# Side chains at a minibinder interface with a TonB family protein

The starting design is a 63-residue minibinder that lays its first strand alongside a strand of the target, a TonB family protein from Kordiimonadales.

Target sequence: MSFFKVSGLKHLSALAVAGVLAATTVGVPGAMADVGAWRKAMVKHIIDKHIYPRSAIQQEVEGTAKVRLTIDRAGTIVTYEIVEPTGQAILDETIPQMLDRMNPVPPPPDDVPDSNLTFVLPLSWRLQ

Starting binder: MKRLVIKYASLEFENEEIKTYQLSIVIYDDDDGKELRRETLEAFEGTEEEFEKEVEEFLKEFQ

Co-folded model of the target and the binder:
């Protein structure tokens, strides 16, 4: 009972036809999945290196900062700028330490354009 | 006494409405400074408004 082989032939034929008609470059989800997977790896990497100092927790200090990063294709942070500090010294002092801990970041795939190797990283410290 | 610490990070590219967010929560014993539990939620892709709603729904479990 080997109708699976026949089903495989039907499947193969359908893929070939769909690929040709769809201008296959548009239908290549791998490029989007590669960028999407990289973005998820990036935020996971960053949050794993995030520091909420105990003194800030005890003093109930919260804030949000934005840091502009520029990375190279190896994922090395080549420069950064704190474009919006939290305004709380306890939190703002951790930012260079966190950036050092996260360097290098996951390397971007080739389909991330050079213009996206500079981006803004918002970081948040909240208490409930 | 327990305290909920919320940390998040995102990536913002110019002129993109859809962003990728990562949320981590830590439940902290405020009396002795001990971390009791840590959870990092799956990465979320969406608008900032959608992310804030997701965080709000998640935090209802801690009210």
């Amino acid at each position: 009972m080997s109708f699976f082989k026949v089903s495989g032939l039907k499947h193969l034929s359908a893929l070939a036809v769909a690929g040709v008609l769809a201008a296959t470059t548009v239908g290549v989800p791998g490029a989007m999945a590669d960028v999407g997977a990289w973005r998820k790896a990036m935020v996971k990497h960053i949050i794993d290196k995030h520091i909420y100092p105990r003194s800030a927790i005890q003093q109930e200090v919260e804030g949000t900062a934005k840091v502009r990063l520029t990375i190279d294709r190896a994922g090395t942070i080549v420069t950064y700028e704190i474009v919006e500090p939290t305004g709380q010294a306890i939190l703002d002092e951790t930012i260079p330490q966190m950036l050092d801990r996260m360097n290098p970041v996951p390397p971007p795939p080739d389909d991330v354009p050079d213009s996206n190797l500079t981006f803004v990283l918002p970081l948040s410290w909240r208490l409930q | 006494m327990k305290r909920l610490v919320i940390k998040y990070a995102s990536l913002e590219f110019e002129n993109e409405e859809i962003k990728t967010y990562q949320l981590s929560i830590v439940i902290y014993d405020d009396d002795d400074g001990k971390e009791l539990r840590r959870e990092t939620l799956e990465a979320f892709e969406g608008t900032e408004e959608e992310f804030e709603k997701e965080v709000e729904e998640f935090l209802k479990e801690f009210q």

All structures and effects described here are computed, not measured.

Binder residues 4, 6, 8, 10 and 12 form backbone hydrogen bonds with the target between Val120 and Gln128. The binder's second strand crosses the target helix bearing Arg39, Val43 and Ile47. Each step makes one or two swaps in the reference, meaning the best design so far.

## Step 1: Y28W and E45D

Binder Tyr28 touches the target's Ile57 and hydrogen-bonds to its Arg54, while binder Glu45 rests against target Lys40. With Y28W and E45D, predicted binding matches the reference, which stays. The pose shifts: tryptophan keeps both neighbors without the hydrogen bond, and aspartate forms a salt bridge with Lys40.

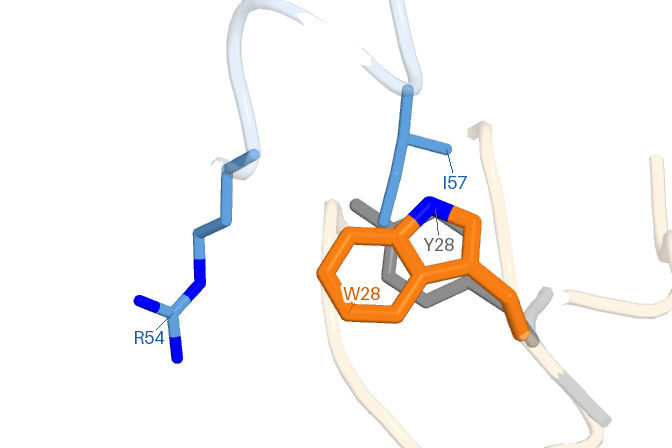
Y28W near target Arg54 and Ile57, with the old side chain gray, the new one orange and target residues blue. Dashes in these pictures mark polar contacts in a single prediction; the description keeps to bonds found in a majority of the models.

## Step 2: Y21F

Binder Tyr21 only grazes target Val43. After Y21F, the modelled complex is about as strong as before. Phenylalanine is equally peripheral, so the hydroxyl probably contributes little.

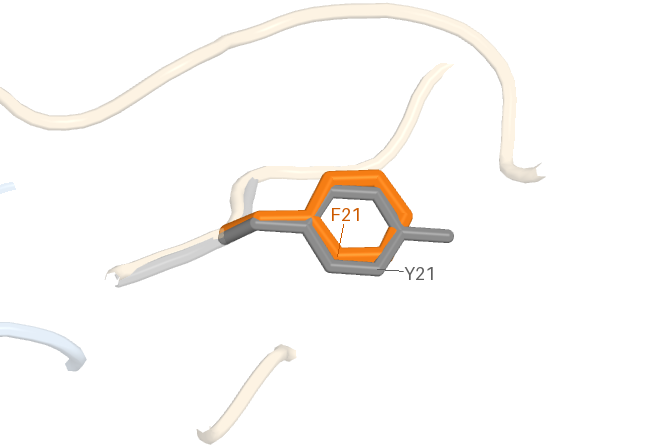
Y21F, with no target residue close enough to draw.

## Step 3: F13Q

Binder Phe13 nestles among the target's Trp38, Arg39, Asn116 and Phe119. With F13Q, predicted affinity decreases. No reliable pose emerges; a flexible amide may be a poor substitute for a broad aromatic face.

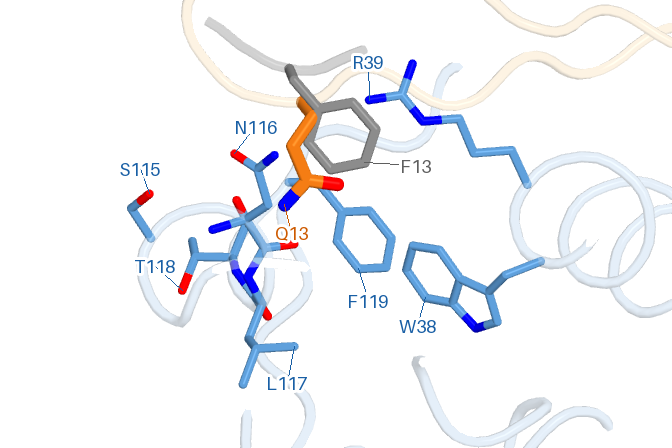
F13Q overlaid on the earlier pose, near target Trp38, Arg39, Asn116 and Phe119.

## Step 4: R3L

Binder Arg3 touches target Leu127 and forms a salt bridge with target Glu60. The computed outcome of R3L is a wash. Leucine keeps only the Leu127 contact, suggesting that the charge pair is dispensable.

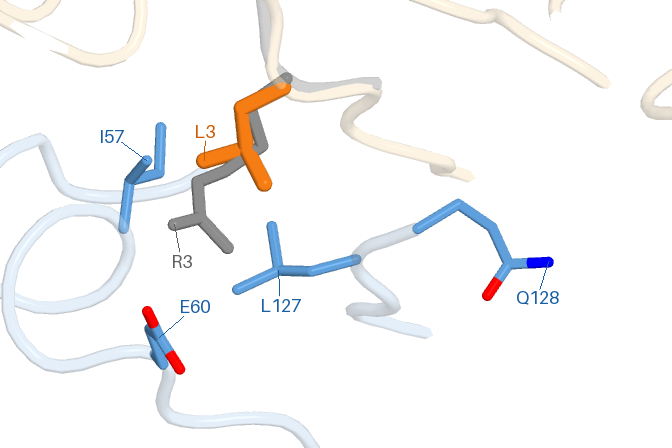
R3L near target Glu60 and Leu127.

## Step 5: Q22T

Binder Gln22 lies against the target's Val43, Lys44 and Ile47. The Q22T variant is predicted to bind better and becomes the reference. Threonine touches just Val43 and Ile47. Its branched shape favors strands, and its methyl group may suit these nonpolar neighbors.

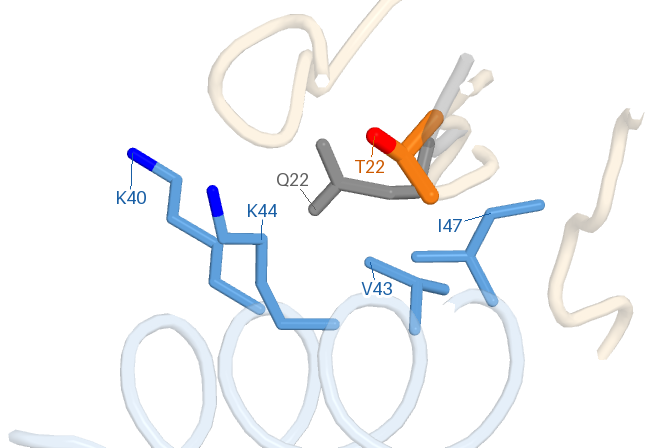
Q22T near target Val43, Lys44 and Ile47.

## Step 6: G33N

Binder Gly33, in a loop, makes only glancing contact with target Arg54. G33N leaves predicted engagement essentially unchanged and is not kept. Asparagine hydrogen-bonds to target Gln58, perhaps gaining little over bonding with water.

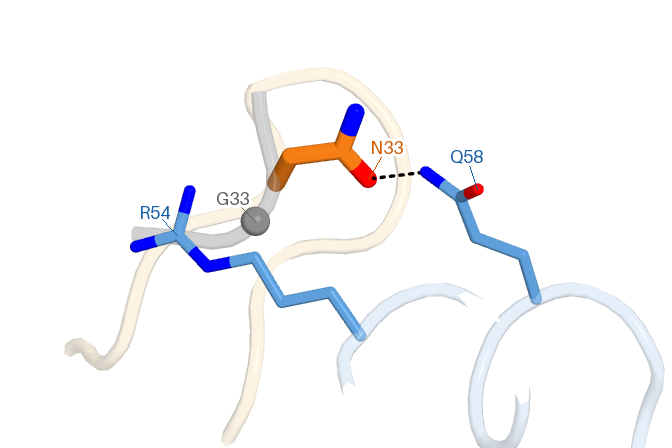
G33N near target Arg54 and Gln58, with the old binder overlaid on the new pose.

## Step 7: K7N and F13Y

Binder Lys7 touches target His50 and hydrogen-bonds to its backbone, while Phe13 occupies the site beside target Trp38. Carrying K7N and F13Y, the binder underperforms the reference in predicted binding. Asparagine still bonds to His50. Tyrosine loses Trp38 but bonds to the backbone of target Asn116. This pair alone cannot show which swap is responsible.

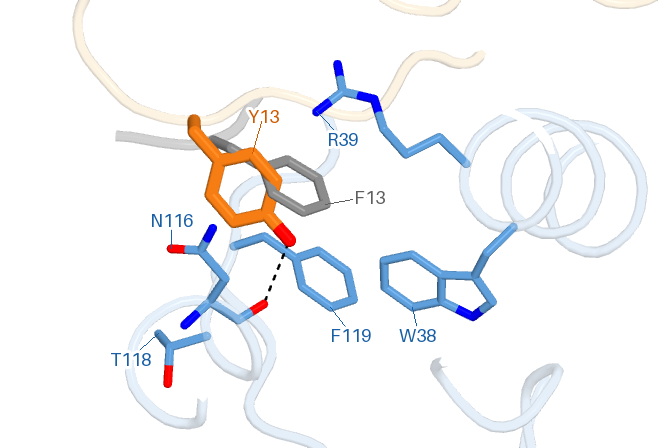
F13Y near target Trp38, Arg39, Asn116 and Phe119.

## Step 8: Y8Q and F13Y

Binder Tyr8 pairs with target Ser124 through the backbone and also leans on it; Phe13 again starts beside target Trp38. With Y8Q and F13Y, the modelled complex strengthens, and both swaps carry forward.

Gln8 preserves the pairing, and Tyr13 bonds to the target's Asn116 backbone. Binder Leu11 now reaches target Leu121, and binder Glu12 forms a salt bridge with target Lys66. Since tyrosine appears in both a loss and a gain, its partner swaps probably make the difference.

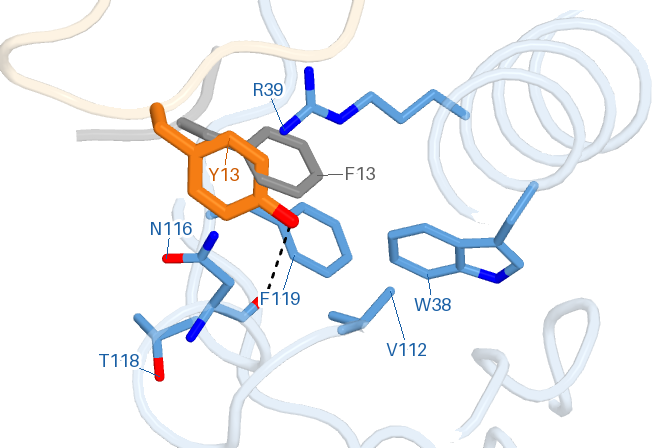
F13Y near target Trp38, Arg39, Val112, Asn116 and Phe119.

## Step 9: Y13F

Binder Tyr13 touches the target's Arg39, Asn116 and Phe119. On reversal by Y13F, predicted affinity holds, so the reference keeps tyrosine. Phenylalanine regains target Trp38 and gives up the hydrogen bond. Either ring seems to serve, pointing to Y8Q as the source of the previous gain, though the contacts do not clearly explain why.

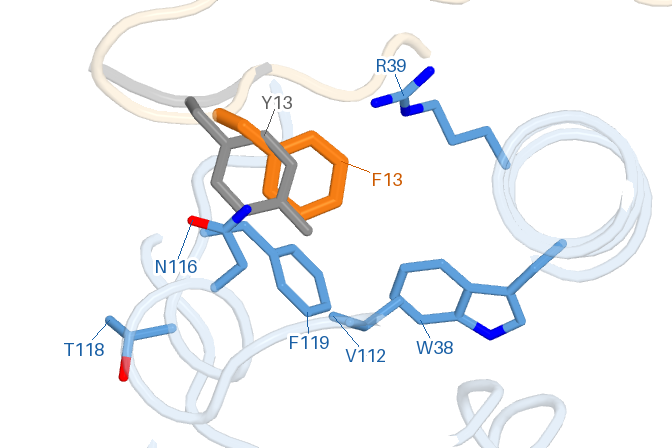
Y13F near target Trp38, Arg39, Asn116 and Phe119.

## Step 10: L11K and Y21W

Binder Leu11 sits against the target's Met42, Phe119 and Leu121, whereas Tyr21 hardly reaches target Val43. The computed outcome of L11K with Y21W is a large loss. No dependable pose is found. Placing a charge in a hydrophobic patch is a plausible cause, but the bulky tryptophan cannot be excluded.

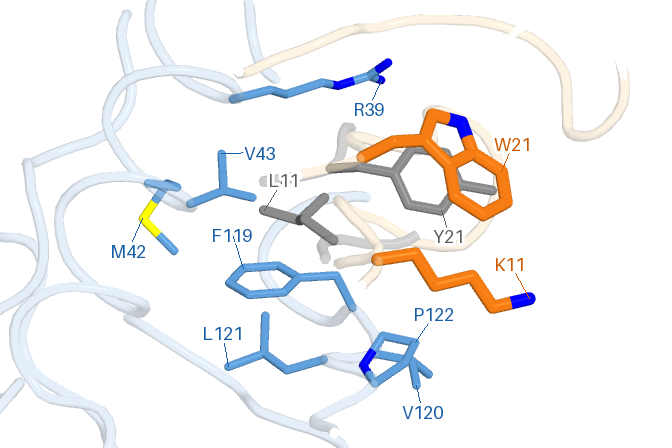
L11K and Y21W overlaid on the earlier pose, near target Met42, Val43, Phe119 and Leu121.

## Step 11: S10A

Binder Ser10 touches target Pro122, pairs with its backbone and makes an additional hydrogen bond to it. The S10A variant is predicted to perform better and becomes the reference. Alanine retains the pairing and packing, while binder Leu11 and Thr20 gain hydrogen bonds to target Arg39. A methyl group may suit the proline ring better than a hydroxyl does.

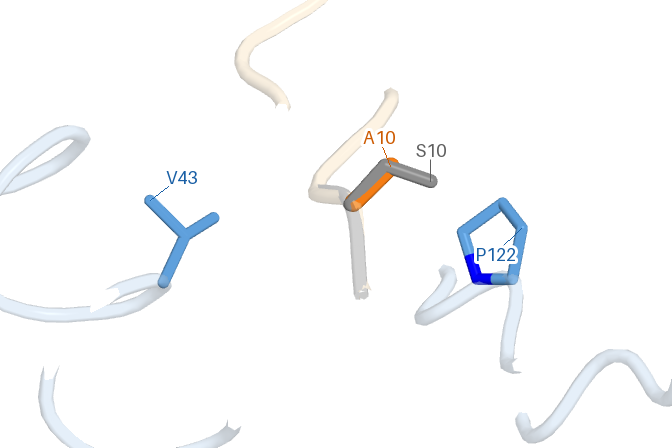
S10A near target Val43 and Pro122.

## Step 12: K7S and K19S

Binder Lys7 contacts the target's His50 and Tyr52, and Lys19 skims target Arg39. K7S with K19S brings no real change in predicted engagement, and neither is kept. Ser7 bonds to His50 but misses Tyr52, and Ser19 has no lasting contact. Neither lysine appears essential.

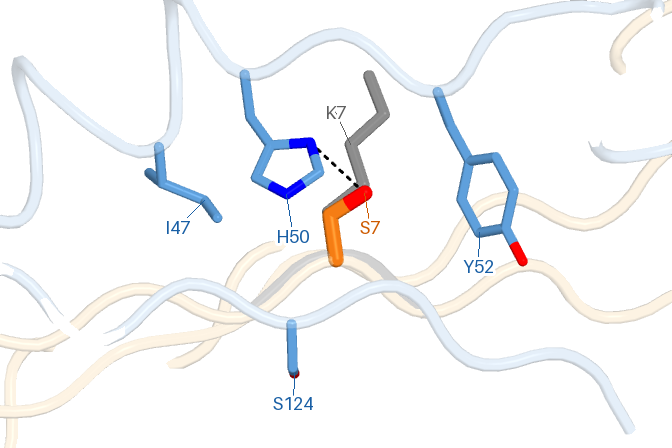
K7S near target His50 and Tyr52.

## Step 13: A9P

Binder Ala9, midway along the first strand, touches target Ile46. With A9P, the binder falls far below the reference in predicted binding. Proline touches target Pro122 instead, and neighboring binder residues lose contacts. Lacking a backbone NH and constrained by its ring, proline probably distorts the strand.

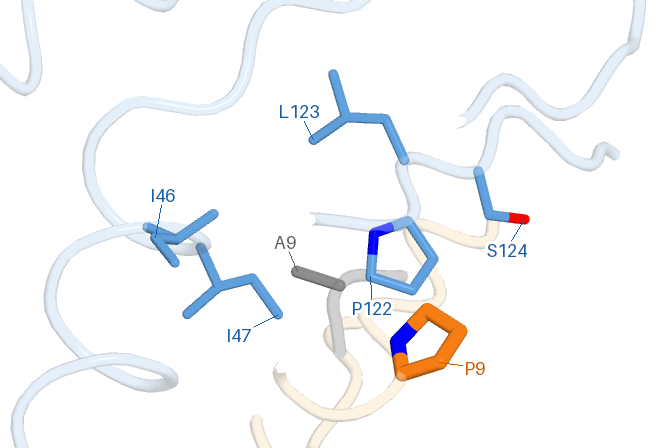
A9P near target Ile46, Pro122 and Leu123.

## Step 14: L11E

Binder Leu11 lies against the target's Arg39, Met42, Phe119 and Leu121. Owing to L11E, the modelled complex weakens. Glutamate forms a salt bridge with Arg39 but loses Leu121. Stripping water from a charge here likely costs more than the bridge repays, which also fits the lysine variant.

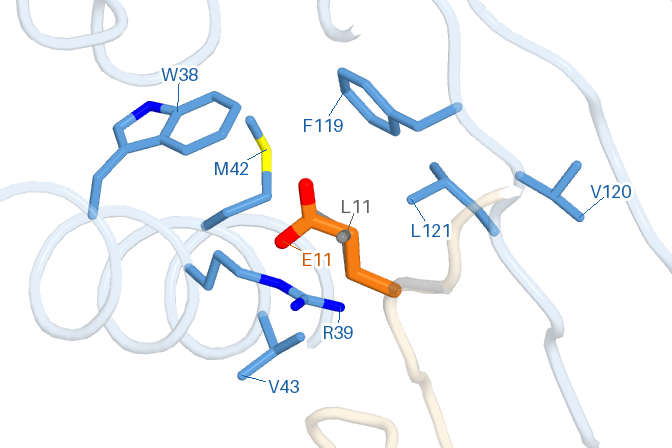
L11E near target Arg39, Met42, Phe119 and Leu121.

## Step 15: K7Q and A9V

Binder Lys7 lies by the target's His50 and Tyr52, and Ala9 touches only target Ile46. With K7Q and A9V, predicted affinity increases, making this the reference. Glutamine keeps both neighbors and bonds to His50. Valine reaches the target's Val43, Ile46, Ile47 and Leu123. Fuller hydrophobic packing is an attractive explanation, but neither swap is tested alone.

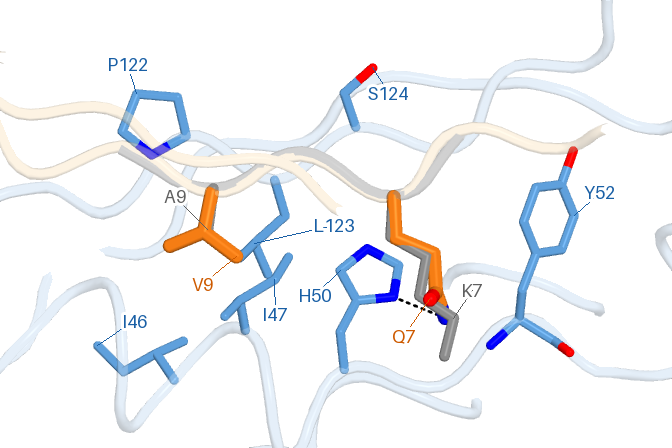
K7Q and A9V near target Ile46, Ile47, His50, Tyr52 and Leu123.

## Step 16: G33N and A43P

Binder Gly33 brushes target Arg54, and binder Ala43 rests on the target's Lys40 and Lys44. The computed outcome of G33N with A43P is a heavy loss. The binder adopts a different pose, in which neither new residue keeps steady contact. G33N was neutral in an earlier design, so suspicion falls on proline reshaping its loop.

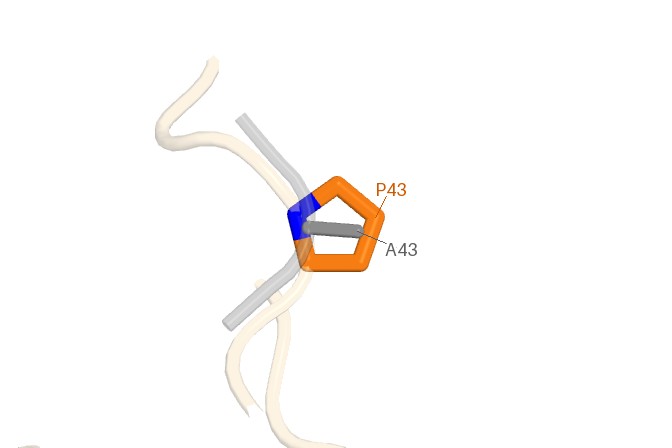
A43P, with the old binder overlaid on the new pose and no target residue close enough to draw.

## Step 17: S24T

Binder Ser24, on the second strand, is just within reach of target Ile47. The S24T variant is predicted to bind far worse than the reference. It yields no trustworthy pose. The extra methyl may crowd the site, but such a faint original contact does not explain so large an effect.

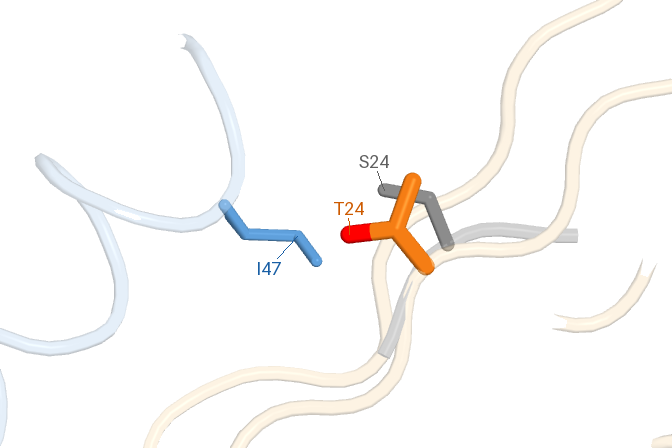
S24T overlaid on the earlier pose, near target Ile47.

## Step 18: S24P

The reference still has Ser24 at the fringe of target Ile47. S24P causes a large loss in predicted engagement. Proline does contact Ile47, but binder Val9, Leu11 and Tyr13 each lose an interaction. It may disturb the sheet, and both replacements suggest little tolerance for added bulk.

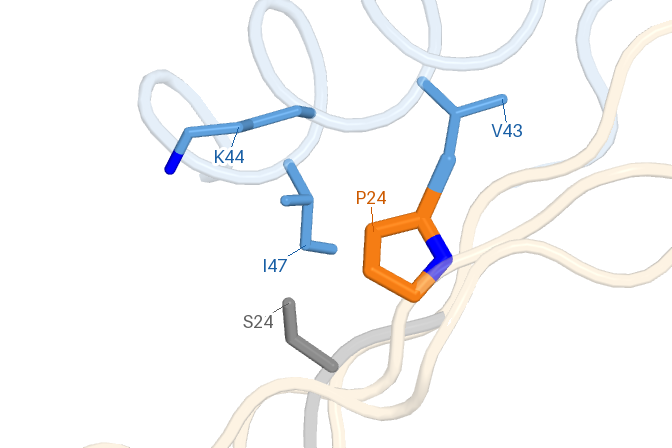
S24P near target Val43, Lys44 and Ile47, with the old binder overlaid on the new pose.

## The final design

The best design comes from step 15 and carries K7Q, Y8Q, A9V, S10A, F13Y and Q22T. Its interface is confidently modelled, and it is predicted to bind far better than the start.

Final binder: MKRLVIQQVALEYENEEIKTYTLSIVIYDDDDGKELRRETLEAFEGTEEEFEKEVEEFLKEFQ

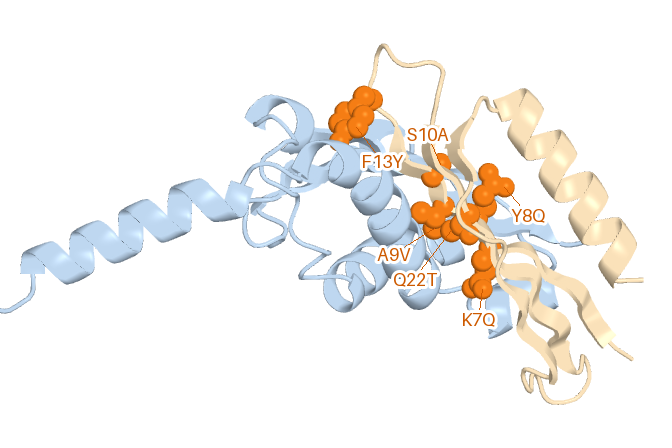
The final complex, with the target pale blue, the binder pale orange and side chains that differ from the start as orange spheres.

## What this target wants

The predictions favor an unbroken binder strand paired with target residues 120 to 128. Along it, they favor leucine at 11 against the target's Met42, Phe119 and Leu121, alanine at 10 beside target Pro122, and glutamine at 8. Valine at 9, filling the target's hydrophobic patch around Ile46, is favored together with glutamine at 7. Binder position 13 prefers an aromatic ring, either phenylalanine or tyrosine. On the second strand, threonine at 22 suits the target's Val43 and Ile47, while 24 does best as serine.

The predictions disfavor charge at binder position 11, glutamine at 13, threonine at 24, and proline at 9, 24 and probably 43. Adding or removing polar contacts at the rim makes little computed difference, so strand pairing and close nonpolar fit come first.